# Designing a minibinder against Cystatin-B

The target is Cystatin-B from Clupeocephala.

Target sequence: MFYMWTESEQFGIMSMTGMSSELQDAIPEVQIICRKIRPHAEIQAGKNYYVFIAVKYKTQLVNGTNYFIKVHVGGDEYVHLRVYESLPHAGSKLELCGIQMSKTRFDPVEFF

Starting binder sequence: QNSFRKYLYDEFRAFFRSFRSAYRKMLKKEKGGGGGNEDERKRLERTMSAYMADLLEDLAKEEENDDEDDDDVLRFFRRLRRQ

Co-folded model of the target and the binder:
């Protein structure tokens, strides 16, 4: 049922969610998101991060935007973040929705 | 000696790398298009300005705490500020 859509519907969904749904190199705006969200990630992880650098990301439109970000946290260790950004008229507020710890460079960024 | 200063330096390097990459991609697209590159340029400039404002605020706090003639991180940012 939810797998039954035409190519036209699939194209429309991609257009609504924007072309940035594919995995991309971190852009300056995503680095800023990581700067703002780092304190929240530390609380949820129970760790202090002395390296916290976005490397890859993808997005999902959800009445706002979910960012799924691969973050380098030092050595060979990565974390994946889900960060929600509200629409501009709602203040573009950021919320850390989830963190997946103990990731490697090669672990794929999946929606979660 | 100050891990927060090292963090700010590492963060700046990562931000600048991503900015330079985005700027280079924008320049490549200029061959094929016009108006979209101008919007992209404005976005990148706003992003840099916002980042630098926050960074300079943090650096001002760190400068208050130190006689800093041999701190490589503070020296780096002083040189950058003069340019």
């Amino acid at each position: 049922m939810f797998y039954m859509w035409t190519e036209s519907e699939q194209f429309g969904i991609m257009s609504m969610t924007g072309m940035s749904s594919e995995l991309q190199d971190a852009i300056p705006e995503v680095q800023i998101i990581c700067r703002k969200i780092r304190p929240h990630a530390e609380i949820q992880a129970g760790k202090n991060y002395y390296v916290f650098i976005a490397v890859k990301y993808k997005t999902q439109l959800v009445n706002g935007t979910n960012y799924f970000i691969k973050v380098h946290v030092g050595g060979d260790e990565y974390v994946h973040l889900r960060v929600y950004e509200s629409l501009p008229h709602a203040g573009s507020k950021l919320e850390l929705c989830g963190i997946q710890m103990s990731k490697t460079r090669f672990d794929p960024v999946e929606f979660f | 000696q100050n891990s927060f200063r090292k963090y700010l330096y590492d963060e700046f390097r990562a931000f600048f790398r991503s900015f330079r990459s985005a700027y280079r991609k924008m320049l490549k697209k200029e061959k094929g298009g016009g108006g979209g590159n101008e919007d992209e340029r404005k976005r990148l400039e706003r992003t840099m300005s916002a980042y630098m404002a926050d960074l300079l605020e943090d650096l001002a706090k760190e400068e208050e705490n130190d006689d800093e003639d041999d701190d490589d991180v503070l020296r780096f940012f002083r040189r950058l500020r003069r340019q």

All structures and binding changes described here are computational predictions, not experimental observations.

Candidate 1. The binder is altered by mutating Tyr7 to Ala, removing a first-helix side chain that lies against the target's Arg38 and hydrogen bonds to it. Its predicted grip is thereby loosened, and the starting design remains the current lead. No reliable binding arrangement emerges, possibly because nothing makes up for the lost contact with Arg38.

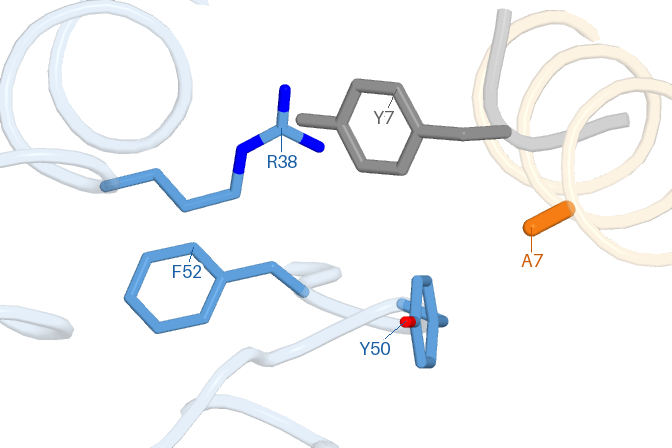
Tyr7 to Ala near target Arg38, Tyr50 and Phe52, with the old side chain gray, the new one orange and target residues blue. In every panel, a dashed line is a polar contact in that particular model; the discussion ignores those that don't recur across predictions.

Candidate 2. The mutations are Lys25 to Arg, Asp54 to Glu and Asp58 to Leu. Lys25 has no lasting target contact, while on the second helix Asp54 grazes the target's Arg35 and Asp58 forms a salt bridge with it. Given these mutations, the binder is expected to bind much worse. It cannot be placed with confidence. Leucine cannot pair with arginine's charge, a plausible cost, though the three effects are inseparable.

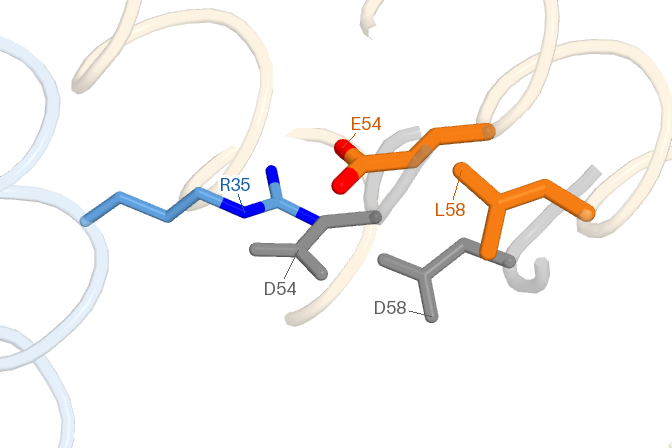
Asp54 to Glu and Asp58 to Leu beside target Arg35, with the variant laid onto the earlier pose.

Candidate 3. Phe15 goes to Arg and Ala22 to Asn. Both sit on the first helix and rest on the target's Pro28, and Phe15 also touches its Ile32. Versus the current lead, this pair is predicted to bind far worse. The placement is uncertain, but charged and polar groups probably suit this nonpolar patch poorly.

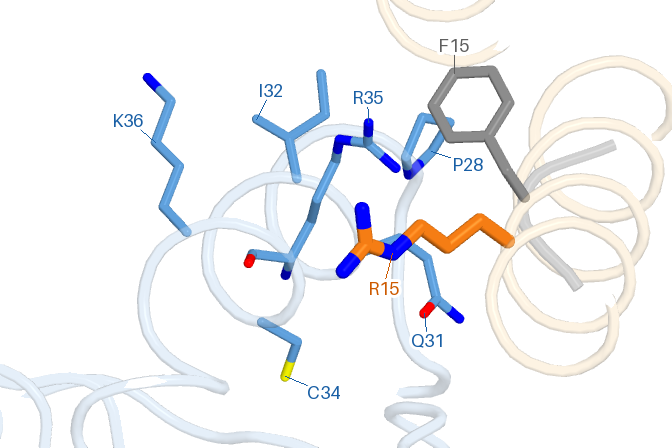
Phe15 to Arg, laid onto the earlier pose, near target Pro28, Gln31, Ile32 and Arg35.

Candidate 4. Tyr7 to Ala returns with Lys42 to Ala and, in a loop, Asn65 to Arg. Only Tyr7 has a steady target partner, Arg38. The combined change hurts predicted binding badly. No dependable complex appears, and the two added mutations evidently fail to offset the tyrosine's loss.

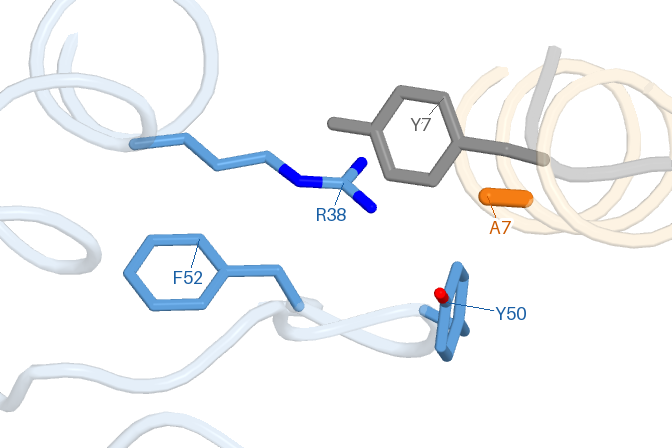
Tyr7 to Ala beside target Arg38, Tyr50 and Phe52.

Candidate 5. Tyr7 goes to His, Leu55 to Tyr and Asp58 to Leu. Tyr7 engages the target's Arg38, Leu55 brushes its Arg35, and Asp58 pairs with that same Arg35. Against the current lead, the variant loses heavily on predicted affinity. Its position is unresolved, and disturbing the partners of both arginines at once may be the reason.

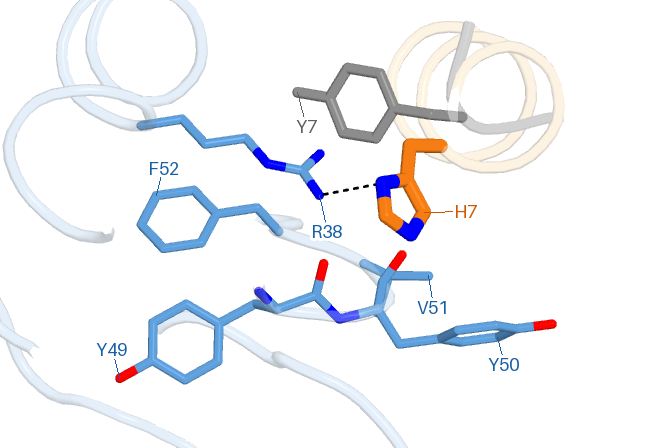
Tyr7 to His near target Arg38, Tyr49, Tyr50, Val51 and Phe52.

Candidate 6. The binder is altered by mutating Asp10 to Glu, at a first-helix position that only skims the target's Ile53. Its modelled grip is thereby tightened, and this becomes the current lead. Glu10 skims Ile53 just as lightly, so the contacts do not explain the gain. Glutamate generally favors helices more than aspartate does, which could help.

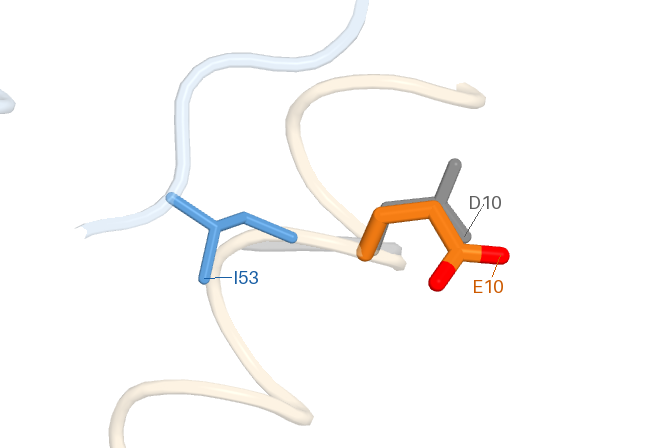
Asp10 to Glu beside target Ile53.

Candidate 7. Tyr7 goes to Phe and Glu10 to Tyr. In the current lead, Tyr7 hydrogen bonds to the target's Arg38 and lies against both Arg38 and Tyr50, while Glu10 grazes its Ile53. With these mutations, the binder is expected to bind much worse. Phe7 keeps the packing but has no hydroxyl for the hydrogen bond, and Tyr10 gains no contact. The lost bond or the lost negative charge could be responsible.

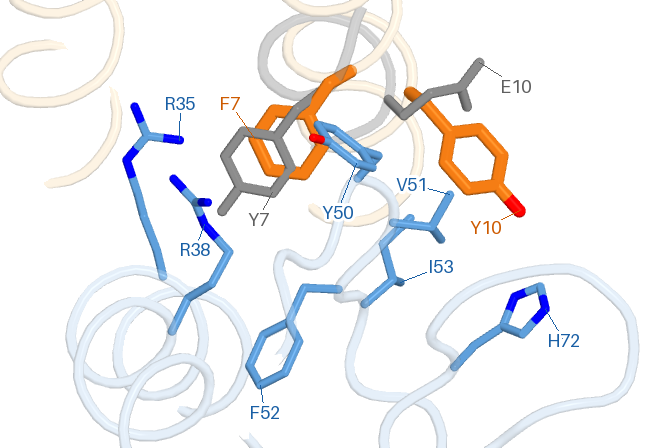
Tyr7 to Phe and Glu10 to Tyr near target Arg38, Tyr50 and Ile53.

Candidate 8. The mutations are Glu10 to Val, Ala14 to Ile and Leu44 to Ala. Ala14 sits against the target's Ile53, which Glu10 grazes, and Leu44 lightly touches its Pro28. Versus the current lead, this set binds far worse in the prediction. No trustworthy arrangement is found. Valine and isoleucine branch close to the backbone and may strain the helix or crowd Ile53, while shrinking Leu44 may weaken the binder's own packing.

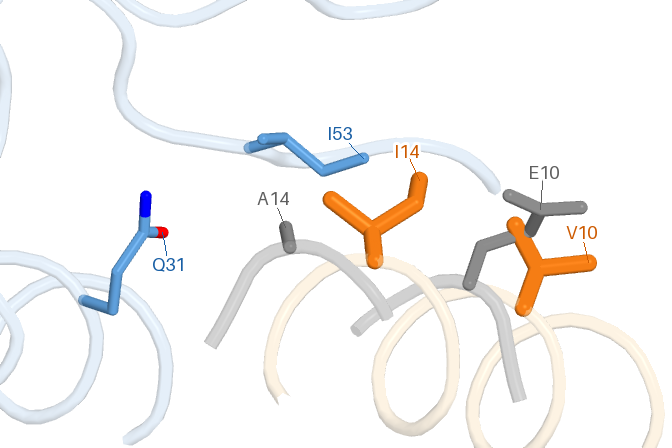
Ala14 to Ile and Glu10 to Val, laid onto the earlier pose, near target Gln31 and Ile53.

Candidate 9. Tyr7 goes to Gly, Arg43 to Lys and Tyr51 to Phe. Tyr7 contacts the target's Arg38 and Tyr50. On the second helix, Arg43 forms a salt bridge with target Glu29, and Tyr51 lies on target Ile32 and Arg35. The triple change helps predicted binding, and all three mutations enter the current lead. Gly7 only brushes target Tyr50 and Val51, Lys43 touches Glu29 without the bridge, and Phe51 keeps the old packing.

Neighboring binder residues adjust. Glu10 now rests on target Tyr50 and hydrogen bonds to it, and Glu11 gains a salt bridge to target Arg38. Some packing is lost, namely Glu11 on target Arg35, Phe15 on target Ile32 and Phe19 on target Pro28. The glutamates may be taking over the tyrosine's role, but no single mutation can be credited, especially as alanine alone at position 7 was unfavorable.

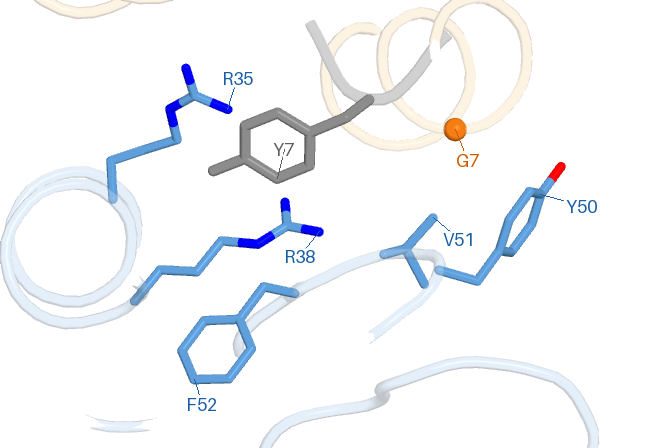
Tyr7 to Gly near target Arg35, Arg38, Tyr50, Val51 and Phe52.

Candidate 10. Glu11 goes to Arg and Asp54 to Asn. Glu11 bridges the target's Arg35 and Arg38 and packs against its Val51 and Ile53, while Asp54 now also pairs with Arg35. Against the current lead, the variant loses by a wide margin on computed affinity. It has no convincing placement. Reversing one negative charge and erasing another probably replaces attraction to the arginines with repulsion.

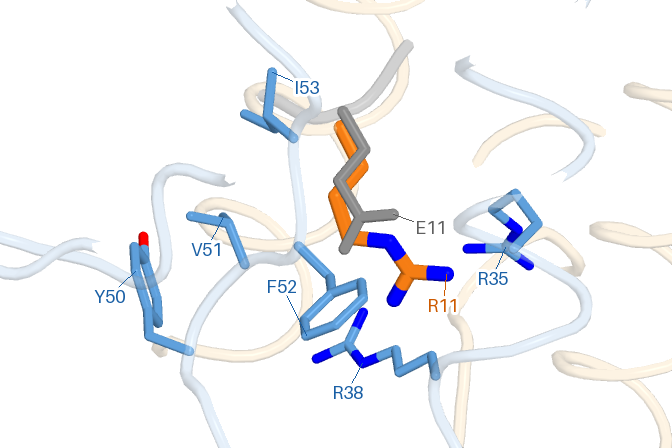
Glu11 to Arg, laid onto the earlier pose, near target Arg35, Arg38, Val51 and Ile53.

Candidate 11. The binder is altered by mutating Phe15 to Leu and Asp58 to Ala. Phe15 covers the target's Pro28 and Gln31, and Asp58 pairs with its Arg35. The predicted grip is thereby greatly loosened. The complex is too uncertain to read, but giving up both a broad aromatic face and a salt bridge is a plausible cause.

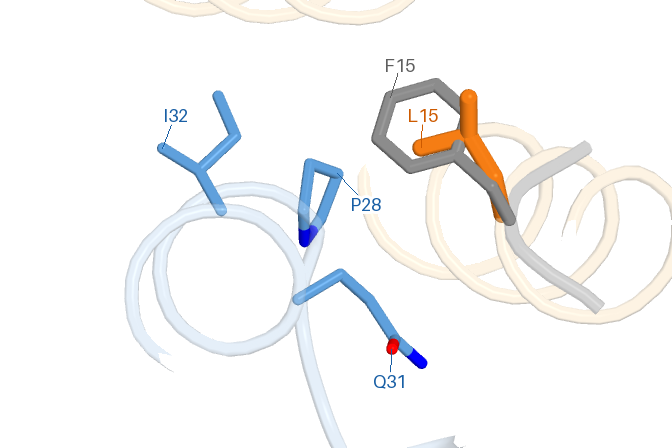
Phe15 to Leu near target Pro28, Gln31 and Ile32.

Candidate 12. Phe15 to Tyr adds a hydroxyl to the ring lying on the target's Pro28 and Gln31. Given this mutation, the binder is predicted to bind worse. Tyr15 keeps both contacts, and binder Glu11 and Ser18 even gain hydrogen bonds to the backbone of target Phe52 and Ala26, respectively. The contacts therefore leave the decline unexplained, although partly burying an unpaired hydroxyl could be costly.

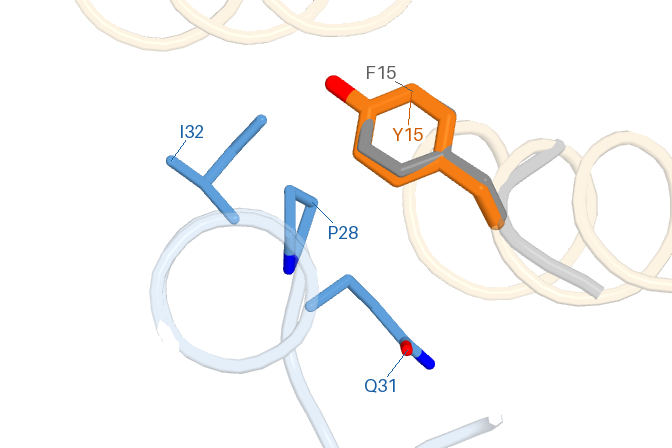
Phe15 to Tyr near target Pro28, Gln31 and Ile32.

Candidate 13. Glu10 goes to Gln and Ser18 to Asp. Glu10 hydrogen bonds to the target's Tyr50 and rests on Tyr50 and Val51, while Ser18, on the same helix, touches target Pro28. Versus the current lead, the pair is modelled to bind far worse. Gln10 loses Tyr50 and only skims target Val51 and Ile53. Asp18 reaches target Ala26, Ile27 and Pro28 and hydrogen bonds to target Gln31. Placing a charge on that largely nonpolar surface may cost more than the new bond returns, and losing the Tyr50 bond may add to the cost.

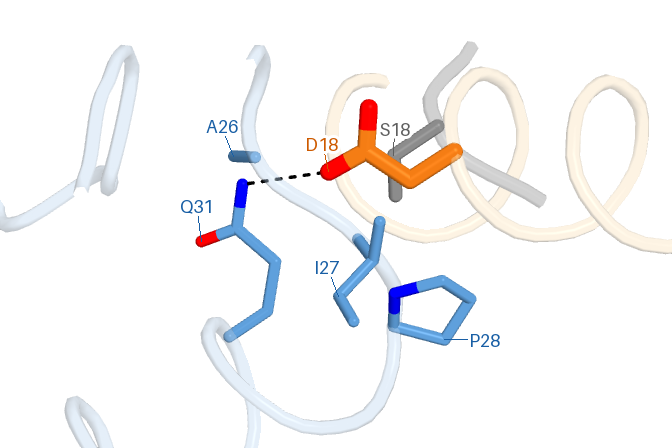
Ser18 to Asp near target Ala26, Ile27, Pro28 and Gln31.

Candidate 14. The mutations are Leu8 to Gln, Ala14 to Lys and Asp58 to Gln. Leu8 grazes the target's Arg35, Ala14 sits on its Ile53, and Asp58 pairs with Arg35. The change is roughly neutral for predicted binding, and the current lead stays. However, the binder docks differently, with none of the new residues in steady contact with the target. The tie thus says little about whether the original interface tolerates them.

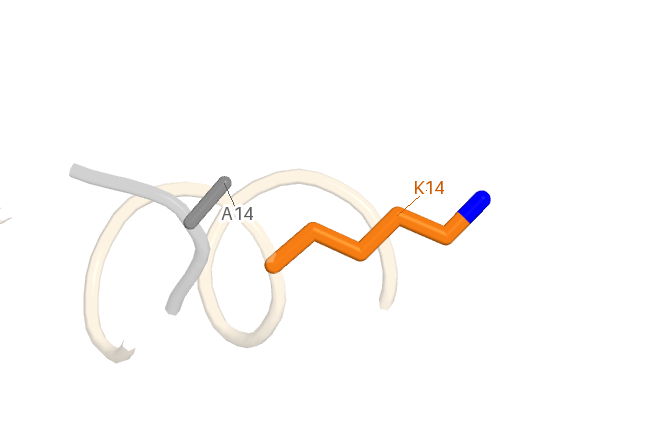
Ala14 to Lys, with the old binder laid onto the new pose and no target residue close enough to draw.

Candidate 15. Glu10 goes to Asn and Glu11 to Phe. Between them, these glutamates hold the target's Tyr50, Arg35 and Arg38 and lie against its Val51 and Ile53. Against the current lead, the variant loses decisively on predicted affinity. The binder shifts to another arrangement in which neither new residue keeps a target contact, suggesting that the acidic pair helps anchor the first helix.

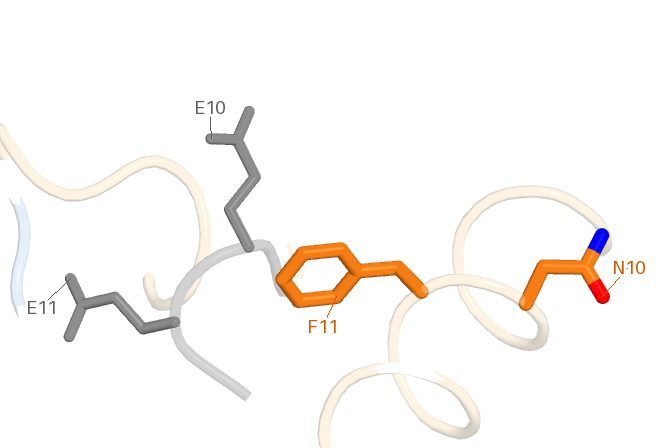
Glu11 to Phe and Glu10 to Asn, with the old binder laid onto the new pose and no target residue close enough to draw.

Candidate 16. The binder is altered by mutating Leu8 to Pro, at a first-helix position in slight contact with the target's Arg35. Its computed grip is thereby sharply loosened, and no reliable complex results. Proline lacks the backbone hydrogen that helices depend on, so it probably distorts the stretch carrying binder Glu10 and Glu11.

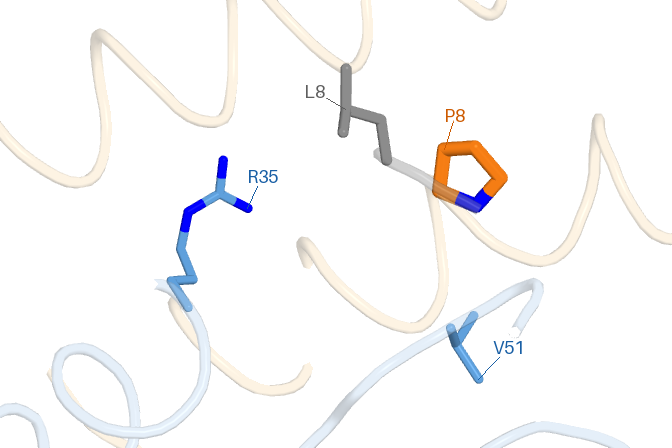
Leu8 to Pro near target Arg35 and Val51.

Candidate 17. Asp54 goes to Glu and Asp58 to Leu, changing two residues that form salt bridges with the target's Arg35. With these mutations, the binder is expected to bind much worse. Glu54 keeps its bridge and packs against Arg35, whereas Leu58 hardly reaches it. Binder Glu11 gains a hydrogen bond to the backbone of target Phe52. The missing charge at position 58 is the likelier culprit, though it is not tested alone.

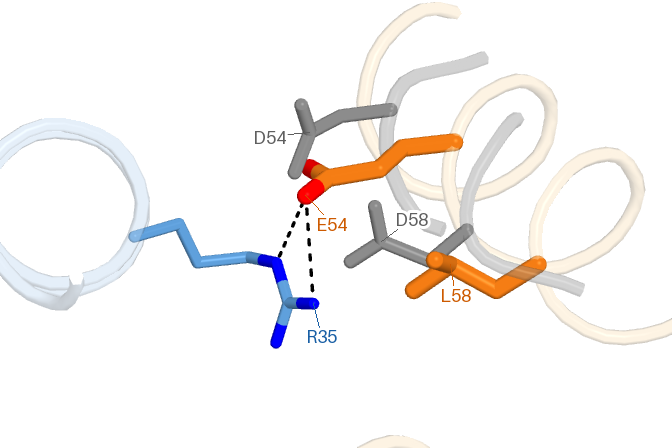
Asp54 to Glu and Asp58 to Leu beside target Arg35.

Candidate 18. Ser18 goes to Met and Thr47 to Leu. Ser18 touches the target's Pro28, and Thr47, on the second helix, touches its Pro28 and Ile32. Versus the current lead, this pair is predicted to bind better, and both mutations are kept. Met18 spreads across target Ala26, Ile27, Pro28 and Gln31, while Leu47 lies on target Glu29 and Ile32. Binder Phe15 regains Ile32 as Phe51 loses it, and Glu11 hydrogen bonds to the backbone of target Phe52. Larger nonpolar side chains probably cover this patch better. Aspartate at position 18 reached the same residues in an unfavorable variant, hinting that chemistry matters more than reach.

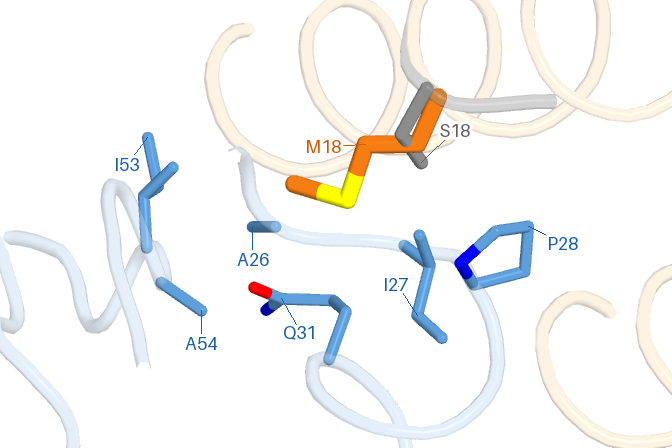
Ser18 to Met near target Ala26, Ile27, Pro28 and Gln31.

Candidate 18 is the best design overall, with a confidently modelled interface and far better predicted binding than the start. It carries Tyr7 to Gly, Asp10 to Glu, Ser18 to Met, Arg43 to Lys, Thr47 to Leu and Tyr51 to Phe.

Final binder sequence: QNSFRKGLYEEFRAFFRMFRSAYRKMLKKEKGGGGGNEDERKKLERLMSAFMADLLEDLAKEEENDDEDDDDVLRFFRRLRRQ

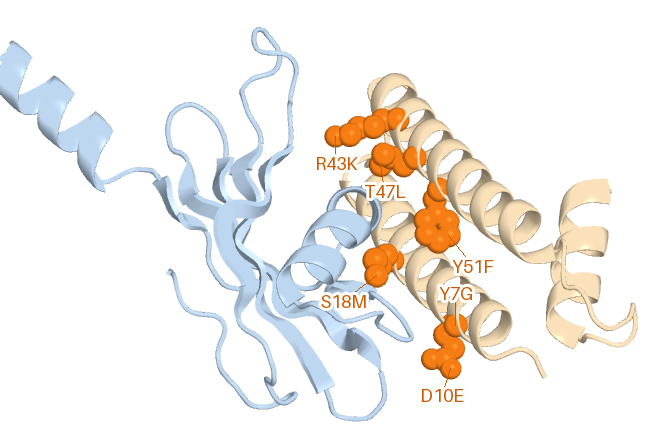
The final complex, with the target pale blue, the binder pale orange and side chains that differ from the start as orange spheres.

The predictions favor acidic partners for the target's Arg35 and Arg38. Binder Glu11 bridges both, Asp54 and Asp58 add bridges to Arg35, and neighboring Glu10 hydrogen bonds to target Tyr50. With that network in place, the binder can do without a tyrosine at position 7.

Around target Pro28 and Ile32, the predictions favor nonpolar cover from binder Phe15, Met18, Ala22 and Leu47. At the margins, the small binder Ala14 fits against target Ile53, binder Phe51 lies along target Arg35, and binder Lys43 forms a salt bridge with target Glu29 in the final model.

The predictions argue against proline at binder position 8 and tyrosine at 15. They also disfavor removing or reversing the acidic charges and putting charge at 15 or 18, although that evidence comes from combined mutations.